Q: The target is a SPOR domain-containing protein from Burkholderiaceae, possibly just one domain of it: MRFFEFNSIKPTGPLSPEQARIKSLKDQAKRAQAAVKAERARQKIQAGQRELTKVESTKKMTSNSFKAQYKMNNPYSSWMTAGTYRNFNDALAAALRKKKAGAIVVRVEDGAKMVIYSS

The starting binder is an antibody Fv: VH: QVQLVQSGAEVKKPGASVKVSCKAFGYTFTSYGIHWVRQAPGQGLEWVGWIFPLIDYTNYAQKFQGRVTMTRDTSISTAYMELSRLRSDDTAVYYCARIFNYLNRFDIWGQGTMVTVSS VL: DIQMTQSPSSVSASVGDRVTIACRASESVSNLLNWYQQRPGKAPQLLIYAASRLQSGVPSRFSGSGSGTDFTLTINSLQPEDFATYYCQQVFHSPYTFGGGTKLEIK

The two are predicted to dock like this:
Amino acid sequence: MRFFEFNSIKPTGPLSPEQARIKSLKDQAKRAQAAVKAERARQKIQAGQRELTKVESTKKMTSNSFKAQYKMNNPYSSWMTAGTYRNFNDALAAALRKKKAGAIVVRVEDGAKMVIYSS
Amino acid sequence: QVQLVQSGAEVKKPGASVKVSCKAFGYTFTSYGIHWVRQAPGQGLEWVGWIFPLIDYTNYAQKFQGRVTMTRDTSISTAYMELSRLRSDDTAVYYCARIFNYLNRFDIWGQGTMVTVSS
Amino acid sequence: DIQMTQSPSSVSASVGDRVTIACRASESVSNLLNWYQQRPGKAPQLLIYAASRLQSGVPSRFSGSGSGTDFTLTINSLQPEDFATYYCQQVFHSPYTFGGGTKLEIK
């Protein structure tokens, strides 16, 4: 079995109140994005450390794109798509709903086109 | 903290039925599959079937088709396996296991429930 | 159903040894293969998932390799707590079948 950085010129004088507010919001957004990125990296490390020795962590296949696929009547036909989802459980549910509705086979592919569920 | 707690040991006569419970703690019950695996004394592991509680999807090994029923009660985060028309060769420890659905990782196991079928 | 053949069925080894256990699938299971350790009277514990990914909390002396039909669990520098039974399981296509097990015994 089985989905911008510019080279900015540093200010040479003090920022206006409006400029300081915008900089503060930009800094907050940068910190929030960095925190999400750090948490995702920590979760990957905890889940599978050996993956890091095989595959560079910066060369990611998107693992938040899962395609639910099915065949209703003919195993030799092309795969039909039930949907593409960011969450694996949603893709799995969509595939299994097709199975309940009479599909003869179903599968879920990740963003690397790897089959990570089949039934 | 995350754990599966199973019902106690059962002694049954041939022809009877048994219903084993598996209560989940510390996680969102409906988001993970519950698989059932059995082990006869001195023998290896045998996959029985699974339920995906989110959509009430079940799938059983062909050997058990027609004799096993897997259900869940989402209000008490509990999965059940019922095996009917018991035979002496159904004597085994029955485990429930949570699957982390992505990559089908059986990361949390119940303590096991001994079911003894004897005349 | 996909049959899983595990070899050897038992192995006798000493602390510090390197042990290799093989698992073969009757048809391709991609990399969707798990390894478990089971101590007597206990539930199985996940060691390796997706053929080579080490489960959190598992010592680095355990490693897995392979894809398709041929898989290997390796234990480097065997420790006293490693004497147990080991199972492979394909998790590619239901029914999710197990290998017959390998009992690792102290020599």

Where do they meet?

A: The target offers a helical face, with Phe88, Asn89, Leu92, Ala93, Leu96, Arg97, Lys99 and Lys100. The site also takes in strand residues Phe66 and Ile116 to Ser119, and loop residues Met114 and Val115. All structures and outcomes here are model predictions, not experimental findings. Numbering is sequential along each chain; binder residues are marked VH or VL, and the others belong to the target.

Q: What does the first trial, VH p.Asn101Leu with VL p.Ser94Asp, do?

A: VH Asn101, in CDR-H3, rests against target Phe88 and Leu92 and hydrogen-bonds to Asn89. VL Ser94, in CDR-L3, only grazes Ser118 and Ser119. The pair is predicted to be helpful and becomes the running best. The leucine gives up the hydrogen bond but keeps both nonpolar neighbours, which probably suit it. The aspartate hydrogen-bonds to Tyr117, contacts Ser119 and pairs its backbone with that of Ser118. Either swap could account for the gain.

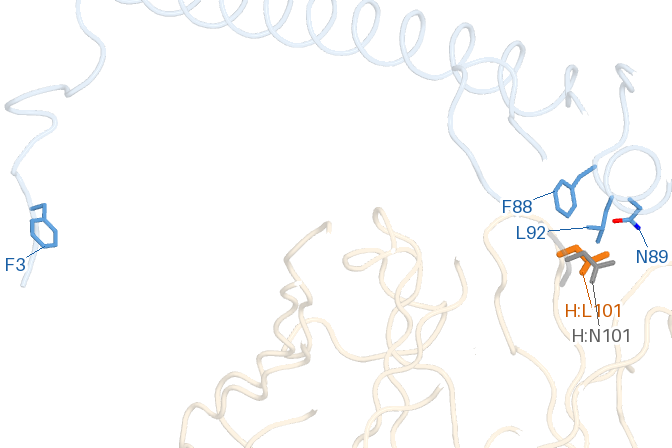
VH p.Asn101Leu is shown with the old side chain gray, the new one orange, and target residues including Phe88, Asn89 and Leu92 blue. Here and below, any dashes link polar atoms that lie close in one sampled model; only those that persist from model to model count as bonds in the text.

Q: What about VH p.Phe52Val with VL p.Asp94Glu?

A: VH Phe52, in CDR-H2, covers target Leu92 and Ala93, while VL Asp94 holds Tyr117 to Ser119. These swaps are predicted to be very harmful. No reliable pose emerges, so one can only infer that valine is too small or glutamate too long.

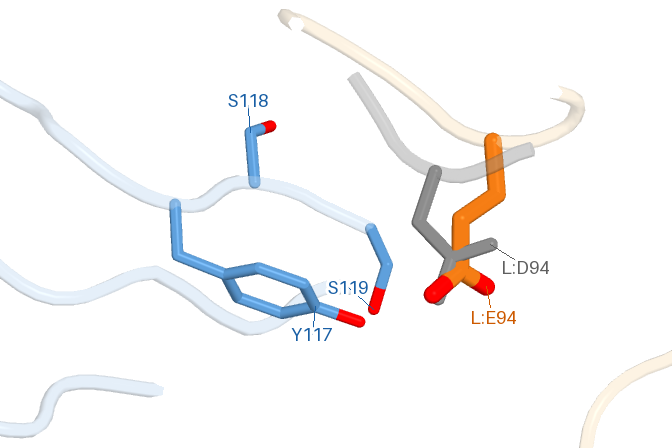
VL p.Asp94Glu is overlaid on the earlier pose beside target Tyr117, Ser118 and Ser119.

Q: And VL p.Asn31Trp with VL p.His93Thr?

A: VL Asn31, in CDR-L1, has no stable contact; VL His93 hydrogen-bonds to target Ser118 and touches Ser119. The prediction is that this is strongly harmful. The tryptophan merely brushes the target, and the threonine bonds to the Ser118 backbone. Next door, VL Asp94 loses its bonds to Tyr117 and Ser118, which may be the main cost.

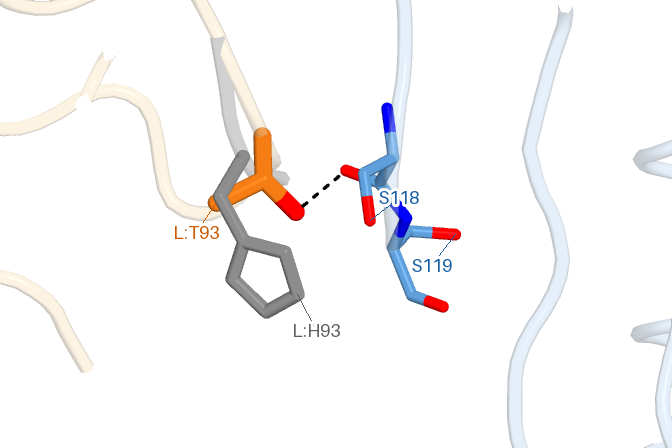
VL p.His93Thr appears in the new pose with target Ser118 and Ser119.

Q: How do VH p.Ser31Arg and VH p.Leu54Ile fare?

A: VH Ser31, in CDR-H1, bonds through its backbone to target Asn89, and VH Leu54, in CDR-H2, skims Ala93. The swaps are predicted to be harmless but bring no clear gain, so neither is kept. Arginine retains the backbone bond and adds a salt bridge to Asp90, while isoleucine makes no lasting contact. The bridge may be worth little, or the other swap may offset it.

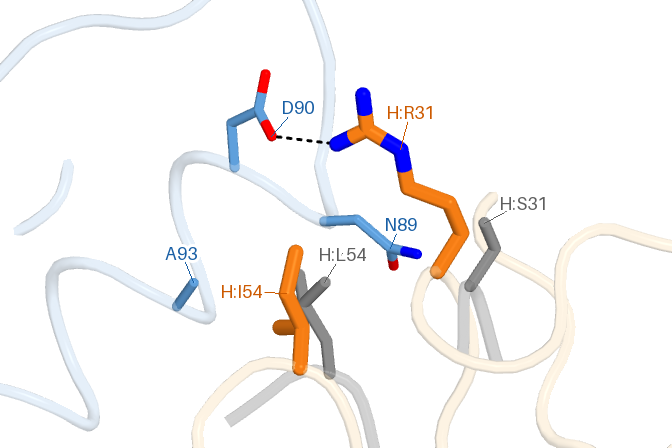
VH p.Ser31Arg and VH p.Leu54Ile are drawn with target Asn89, Asp90 and Ala93.

Q: What does VL p.Phe92Leu do alone?

A: VL Phe92, in CDR-L3, lies against target Val115 and shares a backbone hydrogen bond with Ser118. This swap is predicted to be helpful and joins the running best. Leucine keeps both contacts and also reaches Ile116 and Tyr117, although VL His93 and VH Leu101 lose some of theirs. A smaller, more flexible nonpolar side chain seems to fit this strand better than the ring.

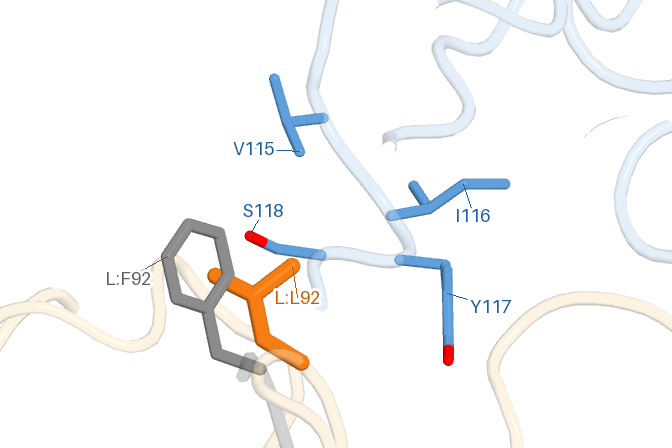
VL p.Phe92Leu sits beside target Val115 to Ser118.

Q: What happens with VH p.Trp50Leu and VL p.Tyr96Met?

A: VH Trp50, in CDR-H2, leans on target Leu92 and Leu96; VL Tyr96, in CDR-L3, just reaches Tyr117. Replacing them is predicted to be severely harmful, and the complex has no dependable pose. The two aromatic rings may provide packing or loop support that smaller side chains cannot.

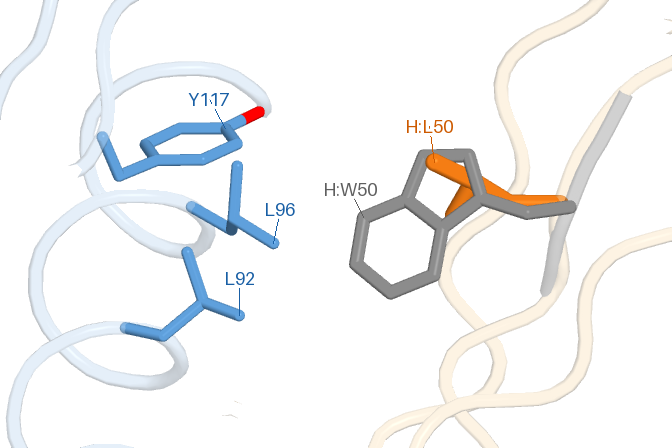
VH p.Trp50Leu is overlaid on the earlier pose near target Leu92, Leu96 and Tyr117.

Q: And VH p.Leu101Tyr with VL p.Asp94Gly?

A: In the running best, VH Leu101 touches target Asn89, and VL Asp94 still grips Tyr117 to Ser119. This trial is predicted to be very harmful. The tyrosine contacts Phe88 and Asn89, but the glycine holds nothing, and VL Leu92 slips off Tyr117. Removing the aspartate side chain and loosening the loop is a plausible cause, though the tyrosine could contribute.

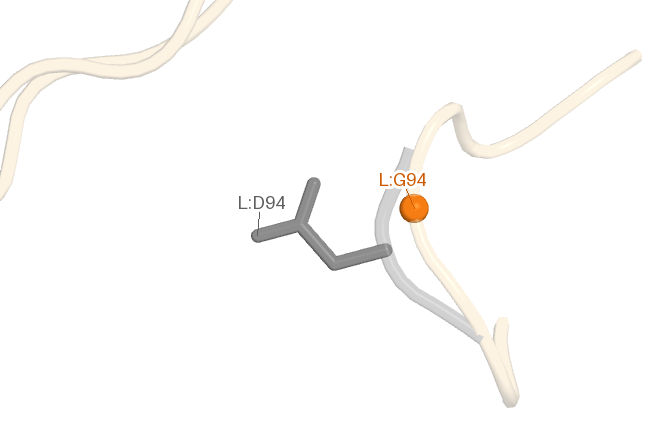
VL p.Asp94Gly appears in the new pose, with no target residue near enough to draw.

Q: What of VH p.Tyr32Phe with VL p.Leu92Ile?

A: VH Tyr32, in CDR-H1, hardly meets target Asn89, whereas VL Leu92 runs along Val115 to Ser118. Together the swaps are predicted to be highly harmful. With no trustworthy pose, contacts cannot explain why. Isoleucine's branch near the backbone might fit poorly, or the lost tyrosine hydroxyl might matter.

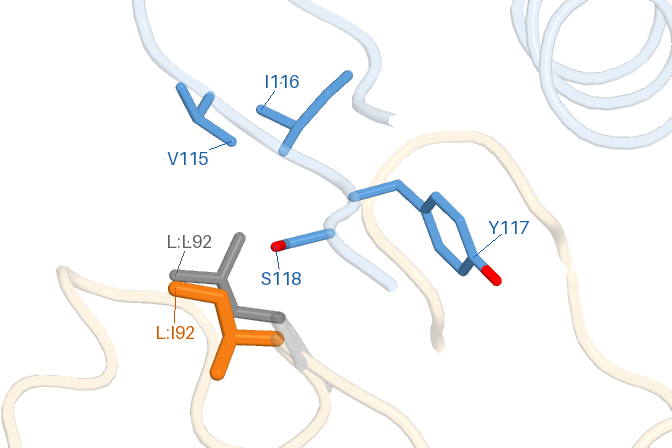
VL p.Leu92Ile is overlaid on the earlier pose along target Val115 to Ser118.

Q: How about VH p.Ile55Met with VL p.Leu92His?

A: VH Ile55, in CDR-H2, contacts target Ala93, Leu96 and Arg97, and its backbone bonds to Lys100. VL Leu92 lines Val115 to Ser118. The change is predicted to be very harmful. The pose shifts, methionine loses Arg97 and Lys100, and histidine keeps only a bond to Ser118. A polar ring probably replaces leucine's packing poorly, though the two effects cannot be separated.

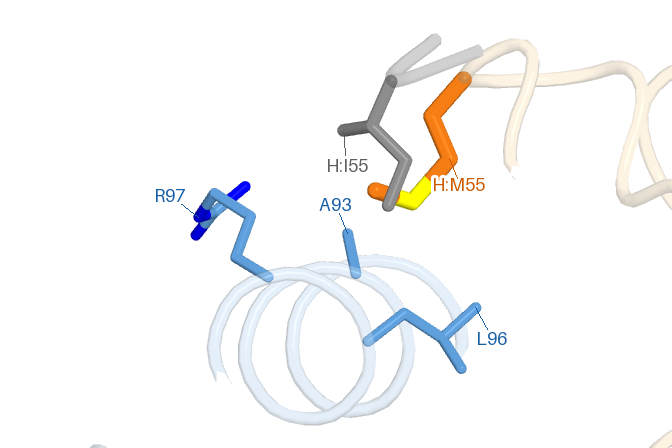
VH p.Ile55Met is shown against target Ala93, Leu96 and Arg97.

Q: What comes of VH p.Tyr102Arg with VL p.Asp94Thr?

A: VH Tyr102, in CDR-H3, touches target Ser63, Phe66 and Ile116, and VL Asp94 bonds to Tyr117 and Ser118. This combination is predicted to be strongly harmful. Arginine settles against Phe88 instead, while threonine only grazes the strand. The lost hydrogen bonds are a likely cause, as with glycine at that position.

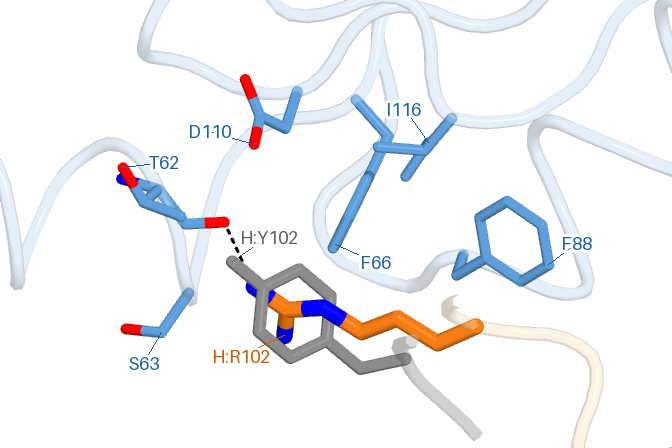
VH p.Tyr102Arg is drawn among target residues including Ser63, Phe66, Phe88 and Ile116.

Q: And VH p.Tyr102Arg with VL p.Leu32Trp?

A: VH Tyr102 again starts on target Ser63, Phe66 and Ile116; VL Leu32, in CDR-L1, also touches Ile116. The pair is predicted to be helpful, and both swaps enter the running best. Arginine lies against Phe66 and Phe88, rings that can suit its long, positively charged side chain, and VH Leu101 regains target Phe88 and Leu92. Tryptophan keeps Ile116 and adds a hydrogen bond to the Val115 backbone, which a leucine side chain cannot make. Neither swap earns sole credit, but the threonine now looks the likelier culprit in the previous trial.

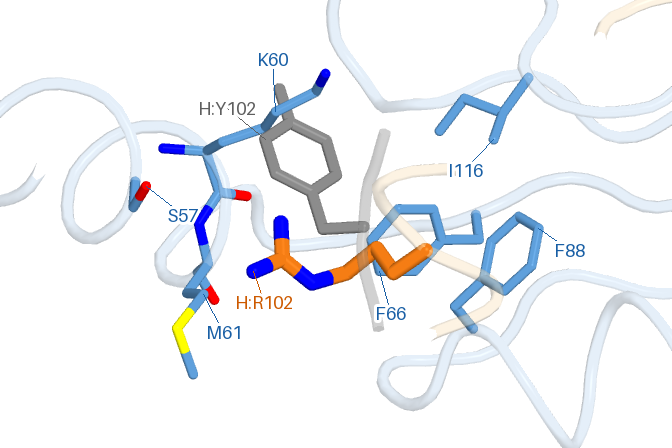
VH p.Tyr102Arg appears in the new pose with target residues including Phe66, Phe88 and Ile116.

Q: What does VH p.Leu103Phe do?

A: VH Leu103, in CDR-H3, has no persistent target contact. The swap is predicted to be severely harmful. Phenylalanine makes none either, but VH Arg102 loses Phe66 and Phe88, and VH Leu101 loses target Leu92. The bulkier ring presumably disturbs the loop that positions them.

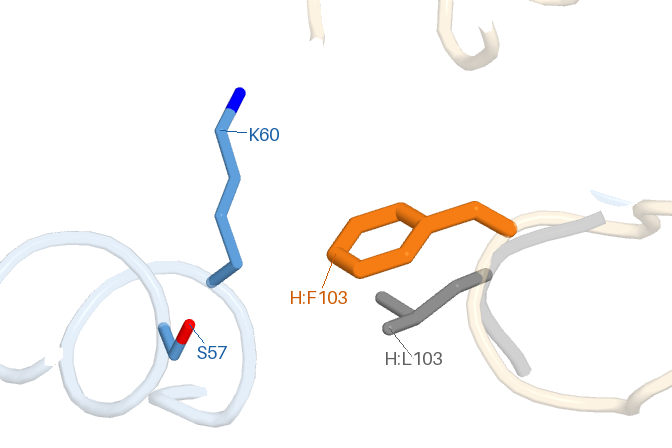
VH p.Leu103Phe is shown near target Ser57 and Lys60.

Q: How do VH p.Ile99Leu and VL p.Trp32Leu turn out?

A: VH Ile99, in CDR-H3, has no stable hold on the target, while VL Trp32 engages Val115 and Ile116. They are predicted to be harmful. VH Leu99 gains no contact, and VL Leu32 keeps Ile116 without the Val115 bond. The pose shifts and VH Arg102 leaves Phe88. The missing bond or altered loop support could be responsible.

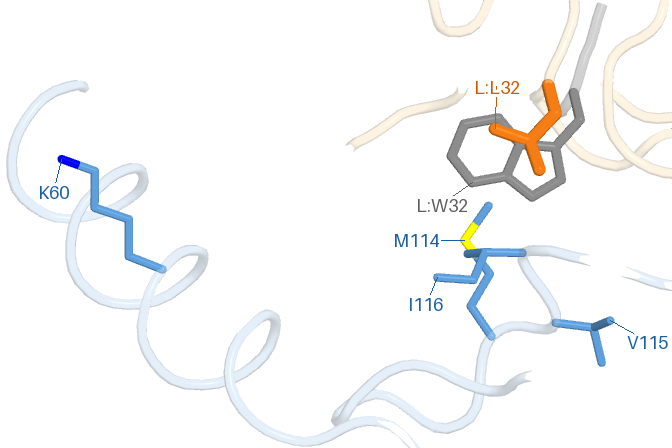
VL p.Trp32Leu is drawn with target Lys60, Met114, Val115 and Ile116.

Q: What about VH p.Arg102Glu with VL p.Leu92Val?

A: VH Arg102 rests on target Phe66 and Phe88, and VL Leu92 spans Val115 to Ser118. The predicted effect is harmful. Glutamate still touches both rings, though a negative charge may suit their faces less well. The shorter valine loses Tyr117, which offers a second explanation.

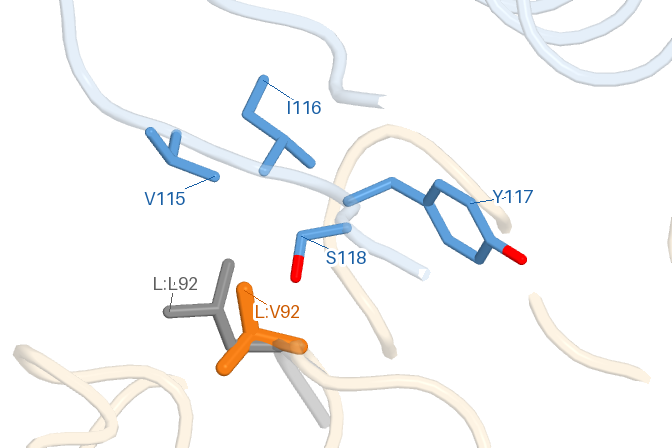
VL p.Leu92Val lies alongside target Val115 to Ser118.

Q: And VH p.Leu101Phe with VL p.Trp32Leu?

A: VH Leu101 contacts target Phe88 and Leu92; VL Trp32 bonds to Val115 and touches Ile116. This pair is predicted to be harmful. Phenylalanine keeps both partners and adds Asn89, but VH Arg102 loses both its rings, perhaps through crowding. VL Leu32 again lacks the Val115 bond, so either swap may be at fault.

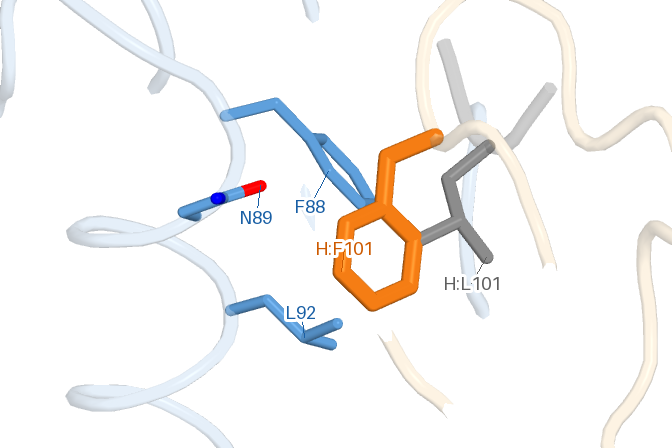
VH p.Leu101Phe is shown with target Phe88, Asn89 and Leu92.

Q: Which design is best overall?

A: It carries VH p.Asn101Leu and p.Tyr102Arg with VL p.Leu32Trp, p.Phe92Leu and p.Ser94Asp. It is predicted to be far better than the start, and its interface is modelled with confidence: VH: QVQLVQSGAEVKKPGASVKVSCKAFGYTFTSYGIHWVRQAPGQGLEWVGWIFPLIDYTNYAQKFQGRVTMTRDTSISTAYMELSRLRSDDTAVYYCARIFLRLNRFDIWGQGTMVTVSS VL: DIQMTQSPSSVSASVGDRVTIACRASESVSNWLNWYQQRPGKAPQLLIYAASRLQSGVPSRFSGSGSGTDFTLTINSLQPEDFATYYCQQVLHDPYTFGGGTKLEIK

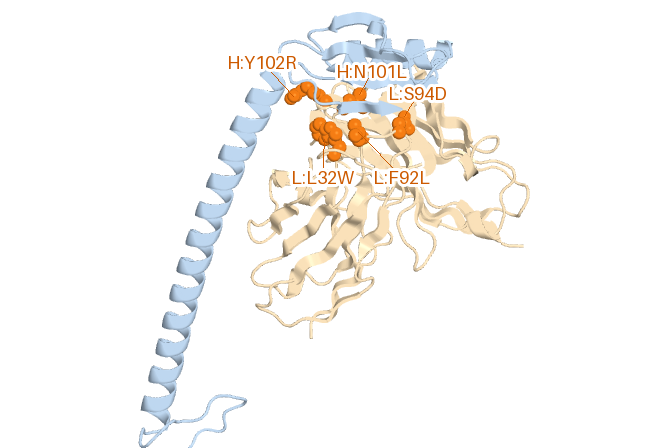
The whole final complex shows the target in pale blue, the binder in pale orange and the changed side chains as orange spheres.

Q: What does this target want from a binder?

A: The predictions favor nonpolar cover for the helix, and close packing plus hydrogen bonds along Val115 to Ser119. On the helix, VH Trp50, Phe52, Ile55 and Tyr57 supply aromatic and aliphatic bulk around target Leu92, Ala93 and Leu96. Leucine at VH 101 and arginine at VH 102 extend that cover to Phe88 and Phe66.

Along the strand, they favor tryptophan at VL 32 for its bond to the target backbone, leucine at VL 92 for its fit, and a short, hydrogen-bonding aspartate at VL 94. VH Asn104 and VL His93 add further bonds. Of the retained swaps, only the leucine at VL 92 shows its benefit in isolation.

The predictions argue against extra bulk at VH 103, even though it makes no steady contact. On the less certain evidence of paired swaps, they also disfavor shrinking VH Trp50 or VH Phe52, putting a ring at VH 101, and replacing VL Trp32, Leu92, His93 or Asp94, even with a close chemical relative.